The target is a terpene synthase N-terminal domain-containing protein from Pentapetalae.

Target sequence: MEPLDQLELIDNLLRLGISYHFEDEIEQILTFINRKCSQNNEPKIKDLYATALEFRLLRQHGFNLSQERFDCFKNDKGGFKPSLCNDTKGLLQLYEASFLSIEGESTLEMAREFTIKHLEDKSVDIHCDPLVQHALESPLH

Starting binder sequence: QEDGKIFFRLIKKVIEFNKEQLREFFEEEDDDDDDDDDDDEIEELILILKEIVAVAIKLAKKSDDDGEAEEVRESADEFEEIIKKIIKKIKKR

Predicted structure:
């Protein structure tokens, strides 16, 4: 059973506005995923989308994940790798995750700036990618 | 294994909840004259719910033949039939 499938189901319930009907099950699933993340502090999966979605959903439900999970997406100058600009799904999820920052979390602040810049660049040709247009118009918070 | 049982339970609950919501919406729409804007909302809802059903079917196929996986599979089949009826109704309009 793949954790990404579970995370995407939970996110769909949030987008439908019905997740509150299933809070007990959602909490149990996220608790298991959080335990797995804590035991496997490994950056083997370099998928920005999956990492950002996992981070956002766990933070939204009160789990205290470290922003260090995004360090594998940074270059040696401490900023986000410019090659990520082509990963639209990853940028959208990182953008949403960046709003769950707490005071002093500079990586999430950089993520917000980085994702806004590169998503706005795509929105100059917004008619070519409706996913970018929808995300810029309706952020999940 | 225990996390898998919780996830199947969640999927079944989501499917059954949405079956009731879609049935209520389907019956109300049959009686109303001014439903043109509702078609776009229904299509978006159906798209998301199809994703949920696809995940349920995928996971039920991976599971051993236990009772919870069978129940999810049956619920997903019923849900797909409801979606087909709604899509046919939208196309008639």
């Amino acid at each position: 059973m793949e954790p990404l499938d579970q995370l995407e189901l939970i996110d769909n319930l949030l987008r439908l506005g019905i997740s509150y009907h299933f809070e007990d099950e959602i909490e149990q699933i996220l608790t298991f995923i959080n335990r797995k993340c804590s035991q496997n502090n490994e950056p083997k999966i370099k998928d920005l989308y999956a990492t950002a979605l996992e981070f956002r959903l766990l933070r939204q439900h009160g789990f205290n994940l470290s922003q260090e999970r995004f360090d594998c997406f940074k270059n040696d100058k401490g900023g986000f790798k410019p090659s990520l600009c082509n990963d639209t799904k990853g940028l959208l999820q990182l953008y949403e995750a960046s709003f769950l920052s707490i005071e002093g979390e500079s990586t999430l602040e950089m993520a917000r700036e980085f994702t806004i810049k590169h998503l706005e660049d795509k929105s100059v040709d917004i008619h070519c990618d409706p996913l970018v247009q929808h995300a810029l118009e309706s952020p999940l918070h | 294994q225990e996390d898998g049982k919780i996830f199947f339970r969640l999927i079944k609950k989501v499917i059954e909840f949405n079956k009731e919501q879609l049935r209520e919406f389907f019956e109300e729409e049959d009686d109303d004259d001014d439903d043109d804007d509702d078609d776009d909302e229904i299509e978006e809802l159906i798209l998301i719910l199809k994703e949920i059903v696809a995940v349920a079917i995928k996971l039920a196929k991976k599971s051993d033949d236990d009772g919870e996986a069978e129940e999810v599979r049956e619920s997903a089949d019923e849900f797909e039939e409801i979606i087909k009826k709604i899509i046919k109704k939208i196309k008639k309009r």

All structures and outcomes here are a model's predictions, and none has been verified by experiment.

## Step 1: I15L/F17H/A60G

As a result of I15L/F17H/A60G, much of the predicted affinity was lost, and the model could no longer place the binder reliably. The binder's Phe17, in its first helix, had rested against the target's Ile18, His21 and Phe22, while Ile15 and Ala60 had no lasting target contact. A more polar histidine may suit that patch poorly, and glycine may have destabilized the second helix, but their effects could not be separated.

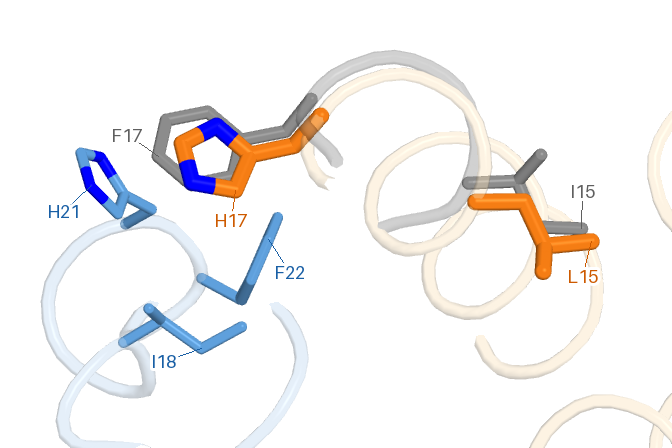
F17H and I15L near the target's Ile18, His21 and Phe22, with old side chains in gray, new ones in orange and target residues in blue. The close-ups each come from a single predicted structure, whose polar contacts are dashed; the text follows the consensus of the predictions, so the two can differ.

## Step 2: D32Y

Carrying D32Y, the binder was probably no different in strength from the baseline, which remained the starting design. Position 32 lies in a binder loop, and neither aspartate nor tyrosine engaged the target from there.

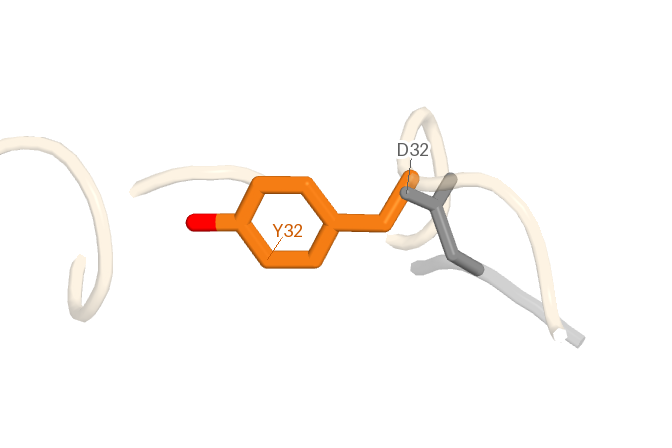
D32Y, with no target residue close enough to draw.

## Step 3: I48V

After I48V, the binder likely bound as before. Ile48, in its second helix, had leaned on the target's Asn12 and Leu16, and the shorter valine reached only Leu16. The Asn12 contact was apparently dispensable, though trimming it brought no gain and the mutation was dropped.

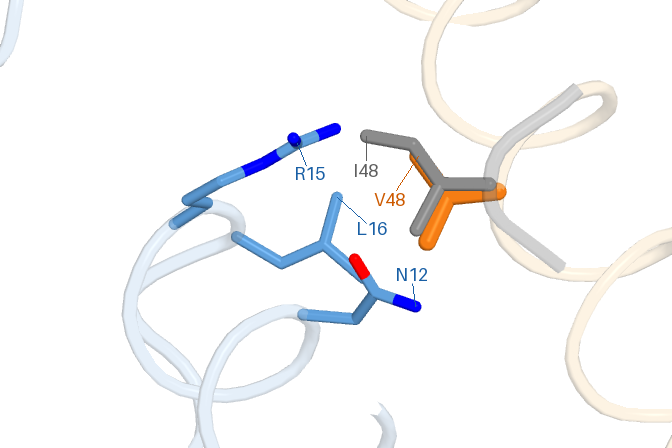
I48V beside the target's Asn12, Arg15 and Leu16.

## Step 4: K58A

With K58A in place, the binder appeared to match the baseline in predicted strength. Lys58, in the second helix, had no persistent contact with the target, so alanine presumably took little away.

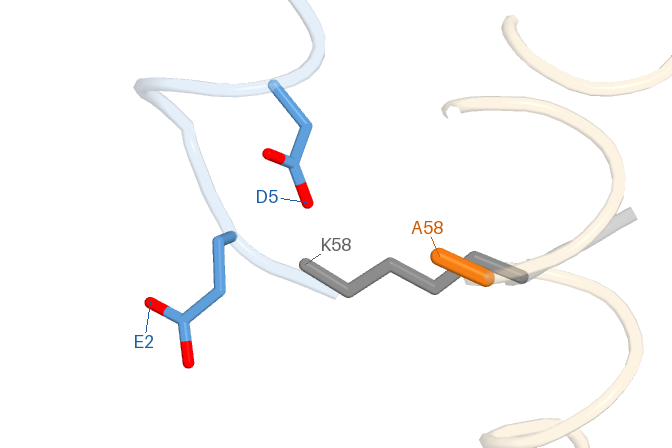
K58A with the target's Glu2 and Asp5.

## Step 5: K62R

K62R seemed not to matter for predicted binding. The binder's Lys62, in the second helix, had no regular partner, whereas arginine formed a salt bridge with the target's Glu2. Exposed charge pairs compete with water and often add little, which may explain the result. The lysine stayed.

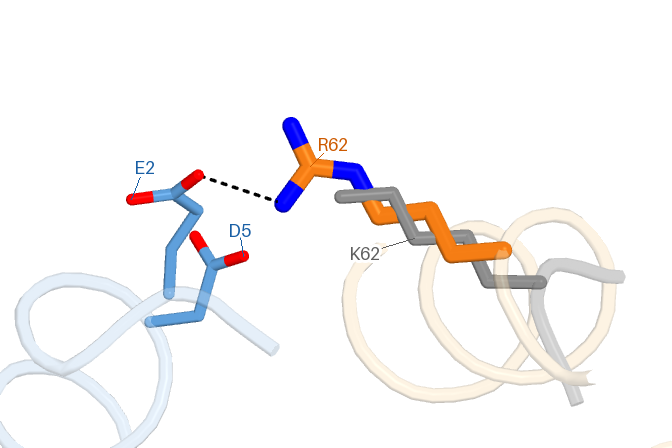
K62R with the target's Glu2 and Asp5.

## Step 6: L10P/K58I/K62Q

This step examined L10P/K58I/K62Q. Predicted binding was diminished, and no dependable bound arrangement emerged. The binder's Leu10 had sat against the target's Leu9, Phe22, Glu25 and Ile29, while both lysines were unengaged. Proline is the likeliest cause, though it was not tested alone: it removes a well-placed hydrophobic side chain and disrupts the first helix's backbone hydrogen bonding.

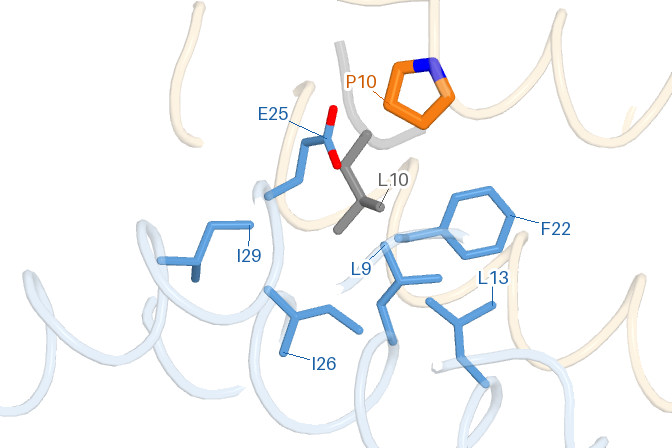
L10P, laid onto the earlier design's pose, among the target's Leu9, Leu13, Phe22, Glu25, Ile26 and Ile29.

## Step 7: I6T/F7L/R9L

As a result of I6T/F7L/R9L, predicted affinity fell, and the binder's placement became uncertain. In its first helix, Ile6 had met the target's Glu25, Gln28 and Ile29, Phe7 had covered Met1, Gln6, Leu9 and Ile29, and Arg9 had grazed Glu25. Shrinking two hydrophobic side chains while removing a positive charge near a glutamate may have been too much at once, but no single mutation could be blamed.

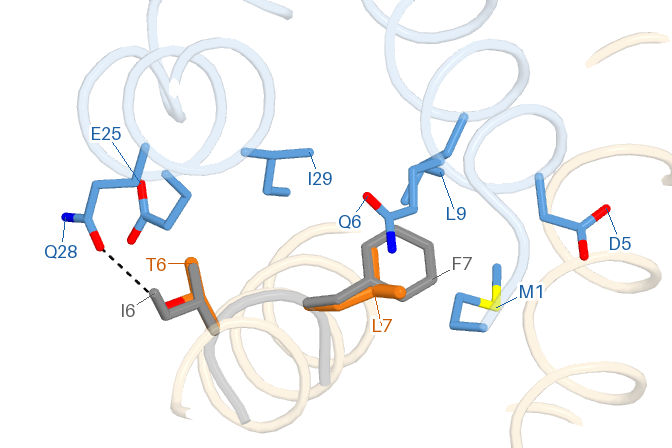
F7L and I6T facing the target's Met1, Asp5, Gln6, Leu9, Glu25, Gln28 and Ile29.

## Step 8: K58D

Carrying K58D, the binder was probably as strong as the baseline. Aspartate, like the lysine before it, stayed out of contact with the target, although the binder's Leu10 slipped off the target's Ile29. Even reversed charge seemed tolerable here, and the baseline was unchanged.

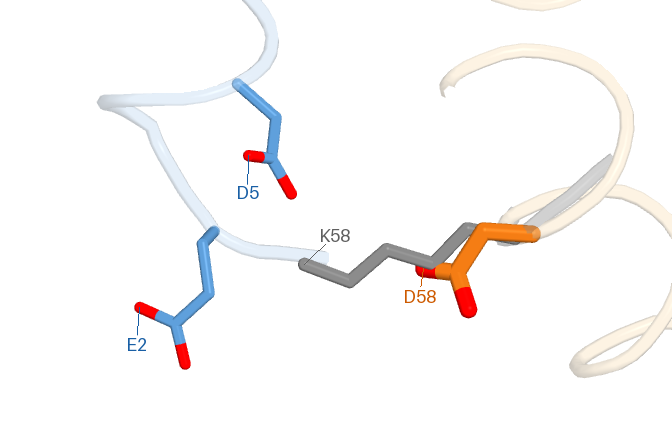
K58D with the target's Glu2 and Asp5.

## Step 9: G4I/I6Y/L49I

After G4I/I6Y/L49I, the binder likely bound far more loosely, and the model settled on no convincing complex. The binder's Gly4 had only brushed the target's Met1, and its Leu49 had been similarly light on Leu16. Ile6 had fitted against the target's Glu25, Gln28 and Ile29. Added bulk at positions 4 and 6 may have crowded the first helix, though the mutation at 49 could also have contributed.

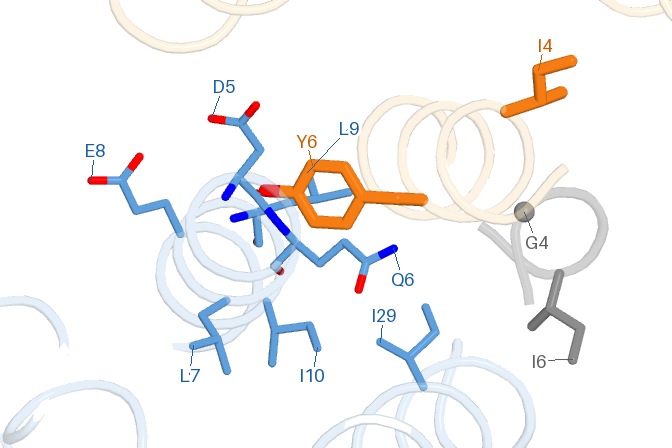
I6Y and G4I, laid onto the earlier design's pose, with target residues Asp5 through Ile10 and Ile29.

## Step 10: V55S

With V55S in place, the binder appeared to equal the baseline in predicted affinity. Val55, in the second helix, had just reached the target's Asp5, and serine did not. Along the same helix, Leu45, Ile48 and Ile52 lost contact with the target's Leu16, Asn12 and Leu9, respectively. The lack of a penalty suggests that this helix was contributing modestly. Valine was retained.

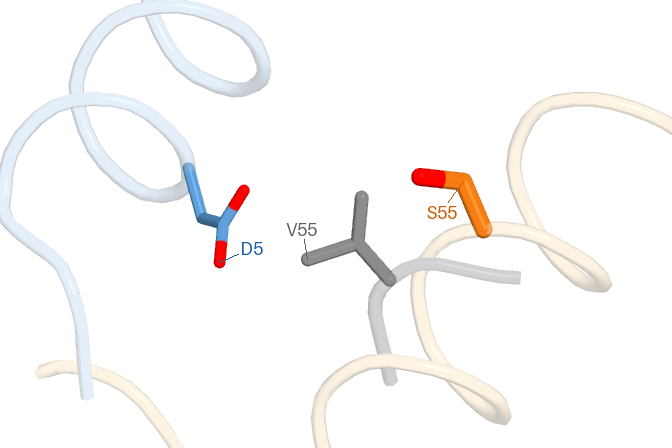
V55S near the target's Asp5.

## Step 11: I6M/F17Y/I48A

I6M/F17Y/I48A seemed to make no difference to predicted binding. The binder's Tyr17 kept phenylalanine's contacts with the target's Ile18, His21 and Phe22 and added a hydrogen bond to His21. Met6 held the target's Gln28 but traded Glu25 and Ile29 for Phe32, while Ala48 kept only Leu16.

Elsewhere, the binder's Lys62 paired with the target's Asp5, but Phe7 left Ile29 and Leu45 left Leu16. Gains and losses may have cancelled, and nothing was carried forward.

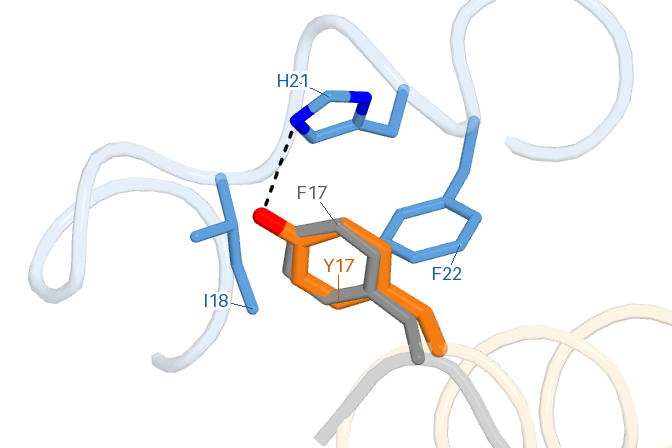
F17Y against the target's Ile18, His21 and Phe22.

## Step 12: L45S

Next came L45S. Predicted binding was enhanced, and this design became the baseline. Leu45, in the binder's second helix, had pressed on the target's Leu16, which serine only skimmed. Meanwhile the binder's Ile48 gained contact with the target's Arg15, and its Asp3 formed a salt bridge with Lys36. The local contact does not explain the gain, but a smaller side chain may have let the binder settle more favorably.

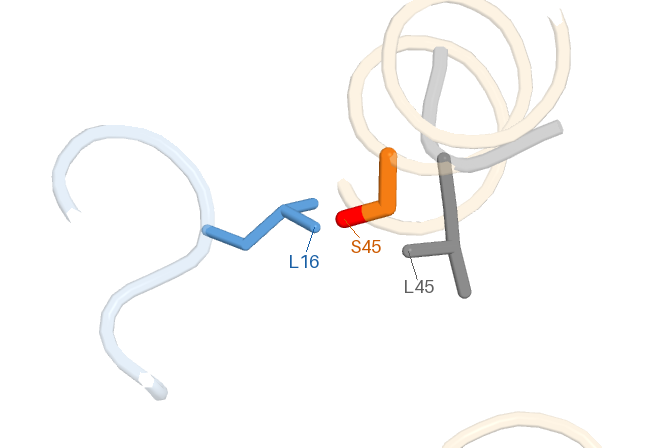
L45S beside the target's Leu16.

## Step 13: E51H/L59V

As a result of E51H/L59V, predicted affinity was neither gained nor lost. In the second helix, Glu51 had lightly met the target's Asn12, and histidine made equally faint contact with Glu8 and Asn12. Valine kept Leu59's contact with the target's Met1. The binder's Ile11 and Leu49 came away from the target's Leu9 and Leu16 at no evident cost. Neither mutation was kept.

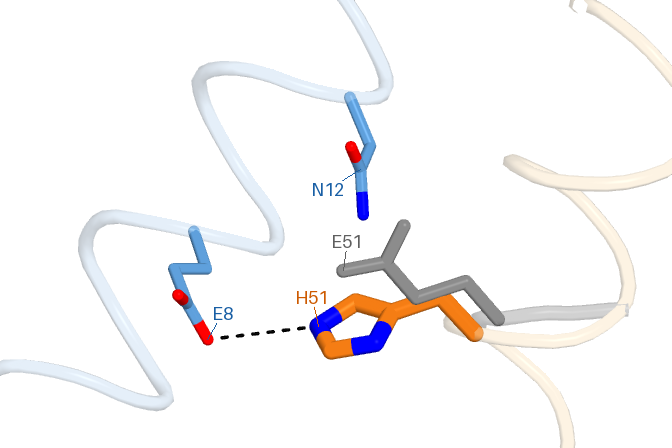
E51H near the target's Glu8 and Asn12.

## Step 14: F7L/K13R

Carrying F7L/K13R, the binder was probably stronger than the baseline, and both mutations were kept. The binder's Arg13 preserved lysine's packing against the target's Phe22 and Glu25 and its salt bridge to Glu25, then added a hydrogen bond to the His21 backbone. Arginine's broad guanidinium group is well suited to serving several partners.

Leu7 held the target's Met1 and Gln6 but gave up phenylalanine's reach to Asp5, Leu9 and Ile29. The binder's Arg9 also paired with Glu25, Lys58 met Asp5, and Phe8 left Met1. The richer polar network is a plausible source of the gain, although neither mutation was isolated. Evidently F7L, also present in step 7, was not harmful in every context.

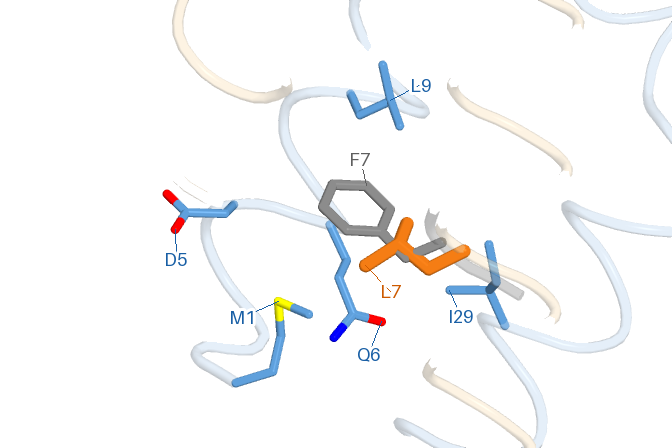
F7L with the target's Met1, Asp5, Gln6, Leu9 and Ile29.

## Step 15: E51R/E71R

After E51R/E71R, the binder likely bound much more loosely. In the current baseline, its Glu51 hydrogen-bonded to the target's Asn12, which arginine scarcely reached. Position 71, in the third helix, was out of contact before and after. The binder's Arg9 lost its salt bridge to the target's Glu25, while Leu10 regained Ile29. These shifts do not fully explain so large a drop, and the two charge reversals may also have disturbed the binder itself.

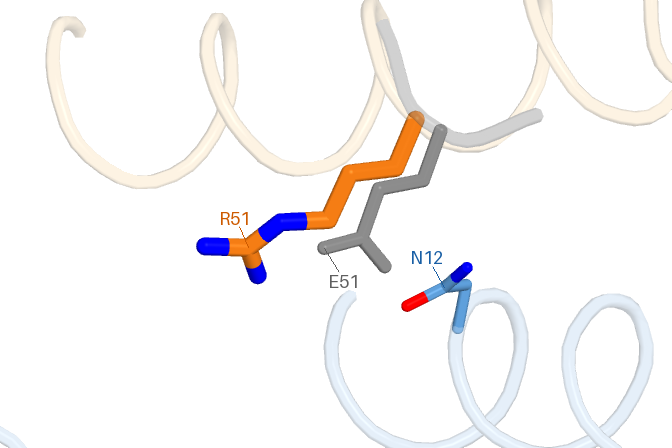
E51R near the target's Asn12.

## Step 16: I48M

With I48M in place, the binder appeared to underperform the baseline in predicted binding. Its Ile48 had spanned the target's Asn12, Arg15 and Leu16, but methionine held only Leu16, and the binder's Ile52 also lost Asn12. Valine and alanine had been tolerated here on the starting design, so perhaps the Arg15 contact gained since then mattered, or flexible methionine simply fitted poorly.

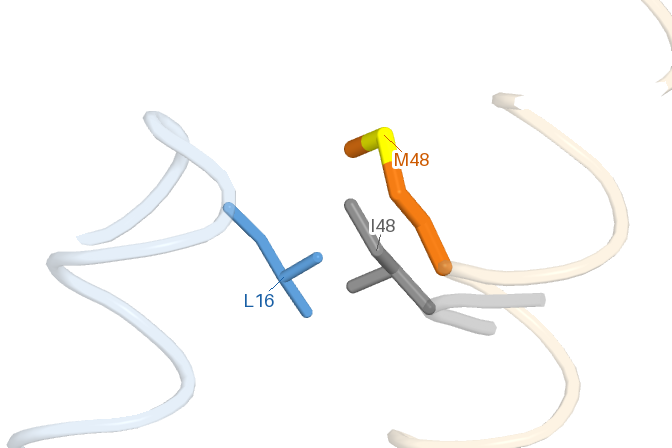
I48M beside the target's Leu16, with the old binder laid onto the new pose.

## Step 17: F17R

F17R seemed to hurt predicted binding badly, leaving no trustworthy placement on the target. This time the loss of the binder's Phe17 was isolated. The patch formed by the target's Ile18, His21 and Phe22 probably needs a largely nonpolar ring rather than a flexible, charged chain. That would fit both the tolerated tyrosine and the poor showing of the histidine-containing variant.

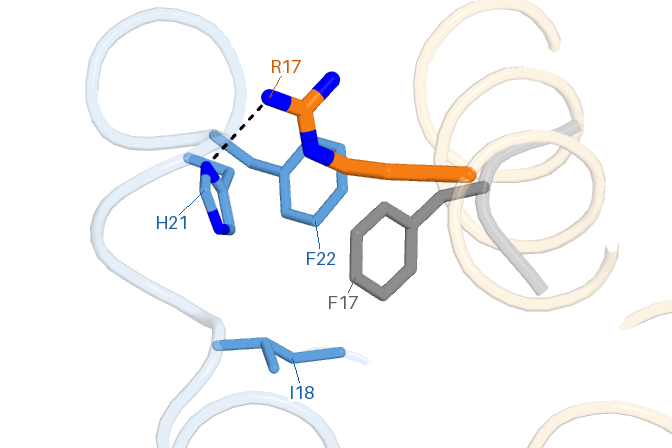
F17R with the target's Ile18, His21 and Phe22.

## Step 18: E16A/I48Y/V55I

This step examined E16A/I48Y/V55I. Predicted binding was greatly enhanced, and all three mutations were kept. The binder's Tyr48 covered the target's Asn12, Arg15 and Leu16, as isoleucine had, but with a broad, rigid ring. Ile55 extended valine's contact with the target's Asp5 to include Glu8 and Leu9. Position 16, in the first helix, stayed out of contact, though alanine generally favors helices.

The binder's Glu51 exchanged its hydrogen bond to the target's Asn12 for simple packing and sat near the like-charged Glu8. Fuller packing along the second helix may have outweighed these costs, but credit belongs to the combination.

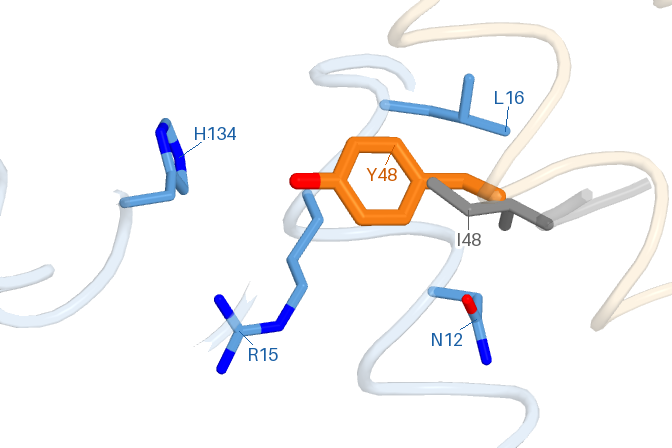
I48Y with the target's Asn12, Arg15, Leu16 and His134.

## The resulting design

The best design came from step 18 and carried F7L/K13R/E16A/L45S/I48Y/V55I. It was predicted to bind far better than the start, with a confidently modelled interface.

Final binder sequence: QEDGKILFRLIKRVIAFNKEQLREFFEEEDDDDDDDDDDDEIEESILYLKEIVAIAIKLAKKSDDDGEAEEVRESADEFEEIIKKIIKKIKKR

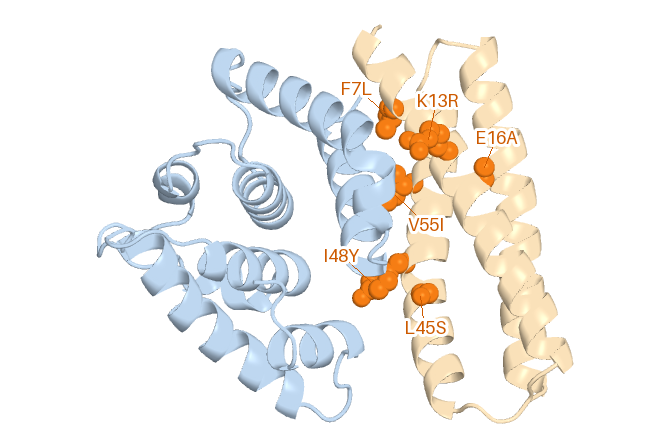
The final complex, with the target in pale blue, the binder in pale orange and side chains that differ from the start as orange spheres.

## What the target wants

The predictions favor a hydrophobic stripe on the binder's first helix. Ile6, Leu7, Leu10, Ile11 and Val14 covered a target surface that includes Met1, Leu9, Leu13, Phe22, Ile29 and Phe32. Position 17 was best served by phenylalanine or tyrosine against the target's Ile18, His21 and Phe22. Beside the stripe, arginines at binder positions 9 and 13 complemented the target's Glu25.

On the second helix, the predictions favor a small serine at 45 and, as a combination, tyrosine at 48 over the target's Asn12, Arg15 and Leu16 with isoleucine at 55 near Asp5, Glu8 and Leu9. The binder's Leu49 and Ile52 filled in between them. Its Lys58 and Lys62 ended up paired with the target's Asp5, though single mutations at those positions had mattered little earlier.

The clearest things to avoid are arginine at binder position 17 and methionine at 48. On the weaker evidence of combined mutations, the predictions also disfavor proline at 10, histidine at 17, added bulk at 4 and 6 together, and paired charge reversals at 51 and 71.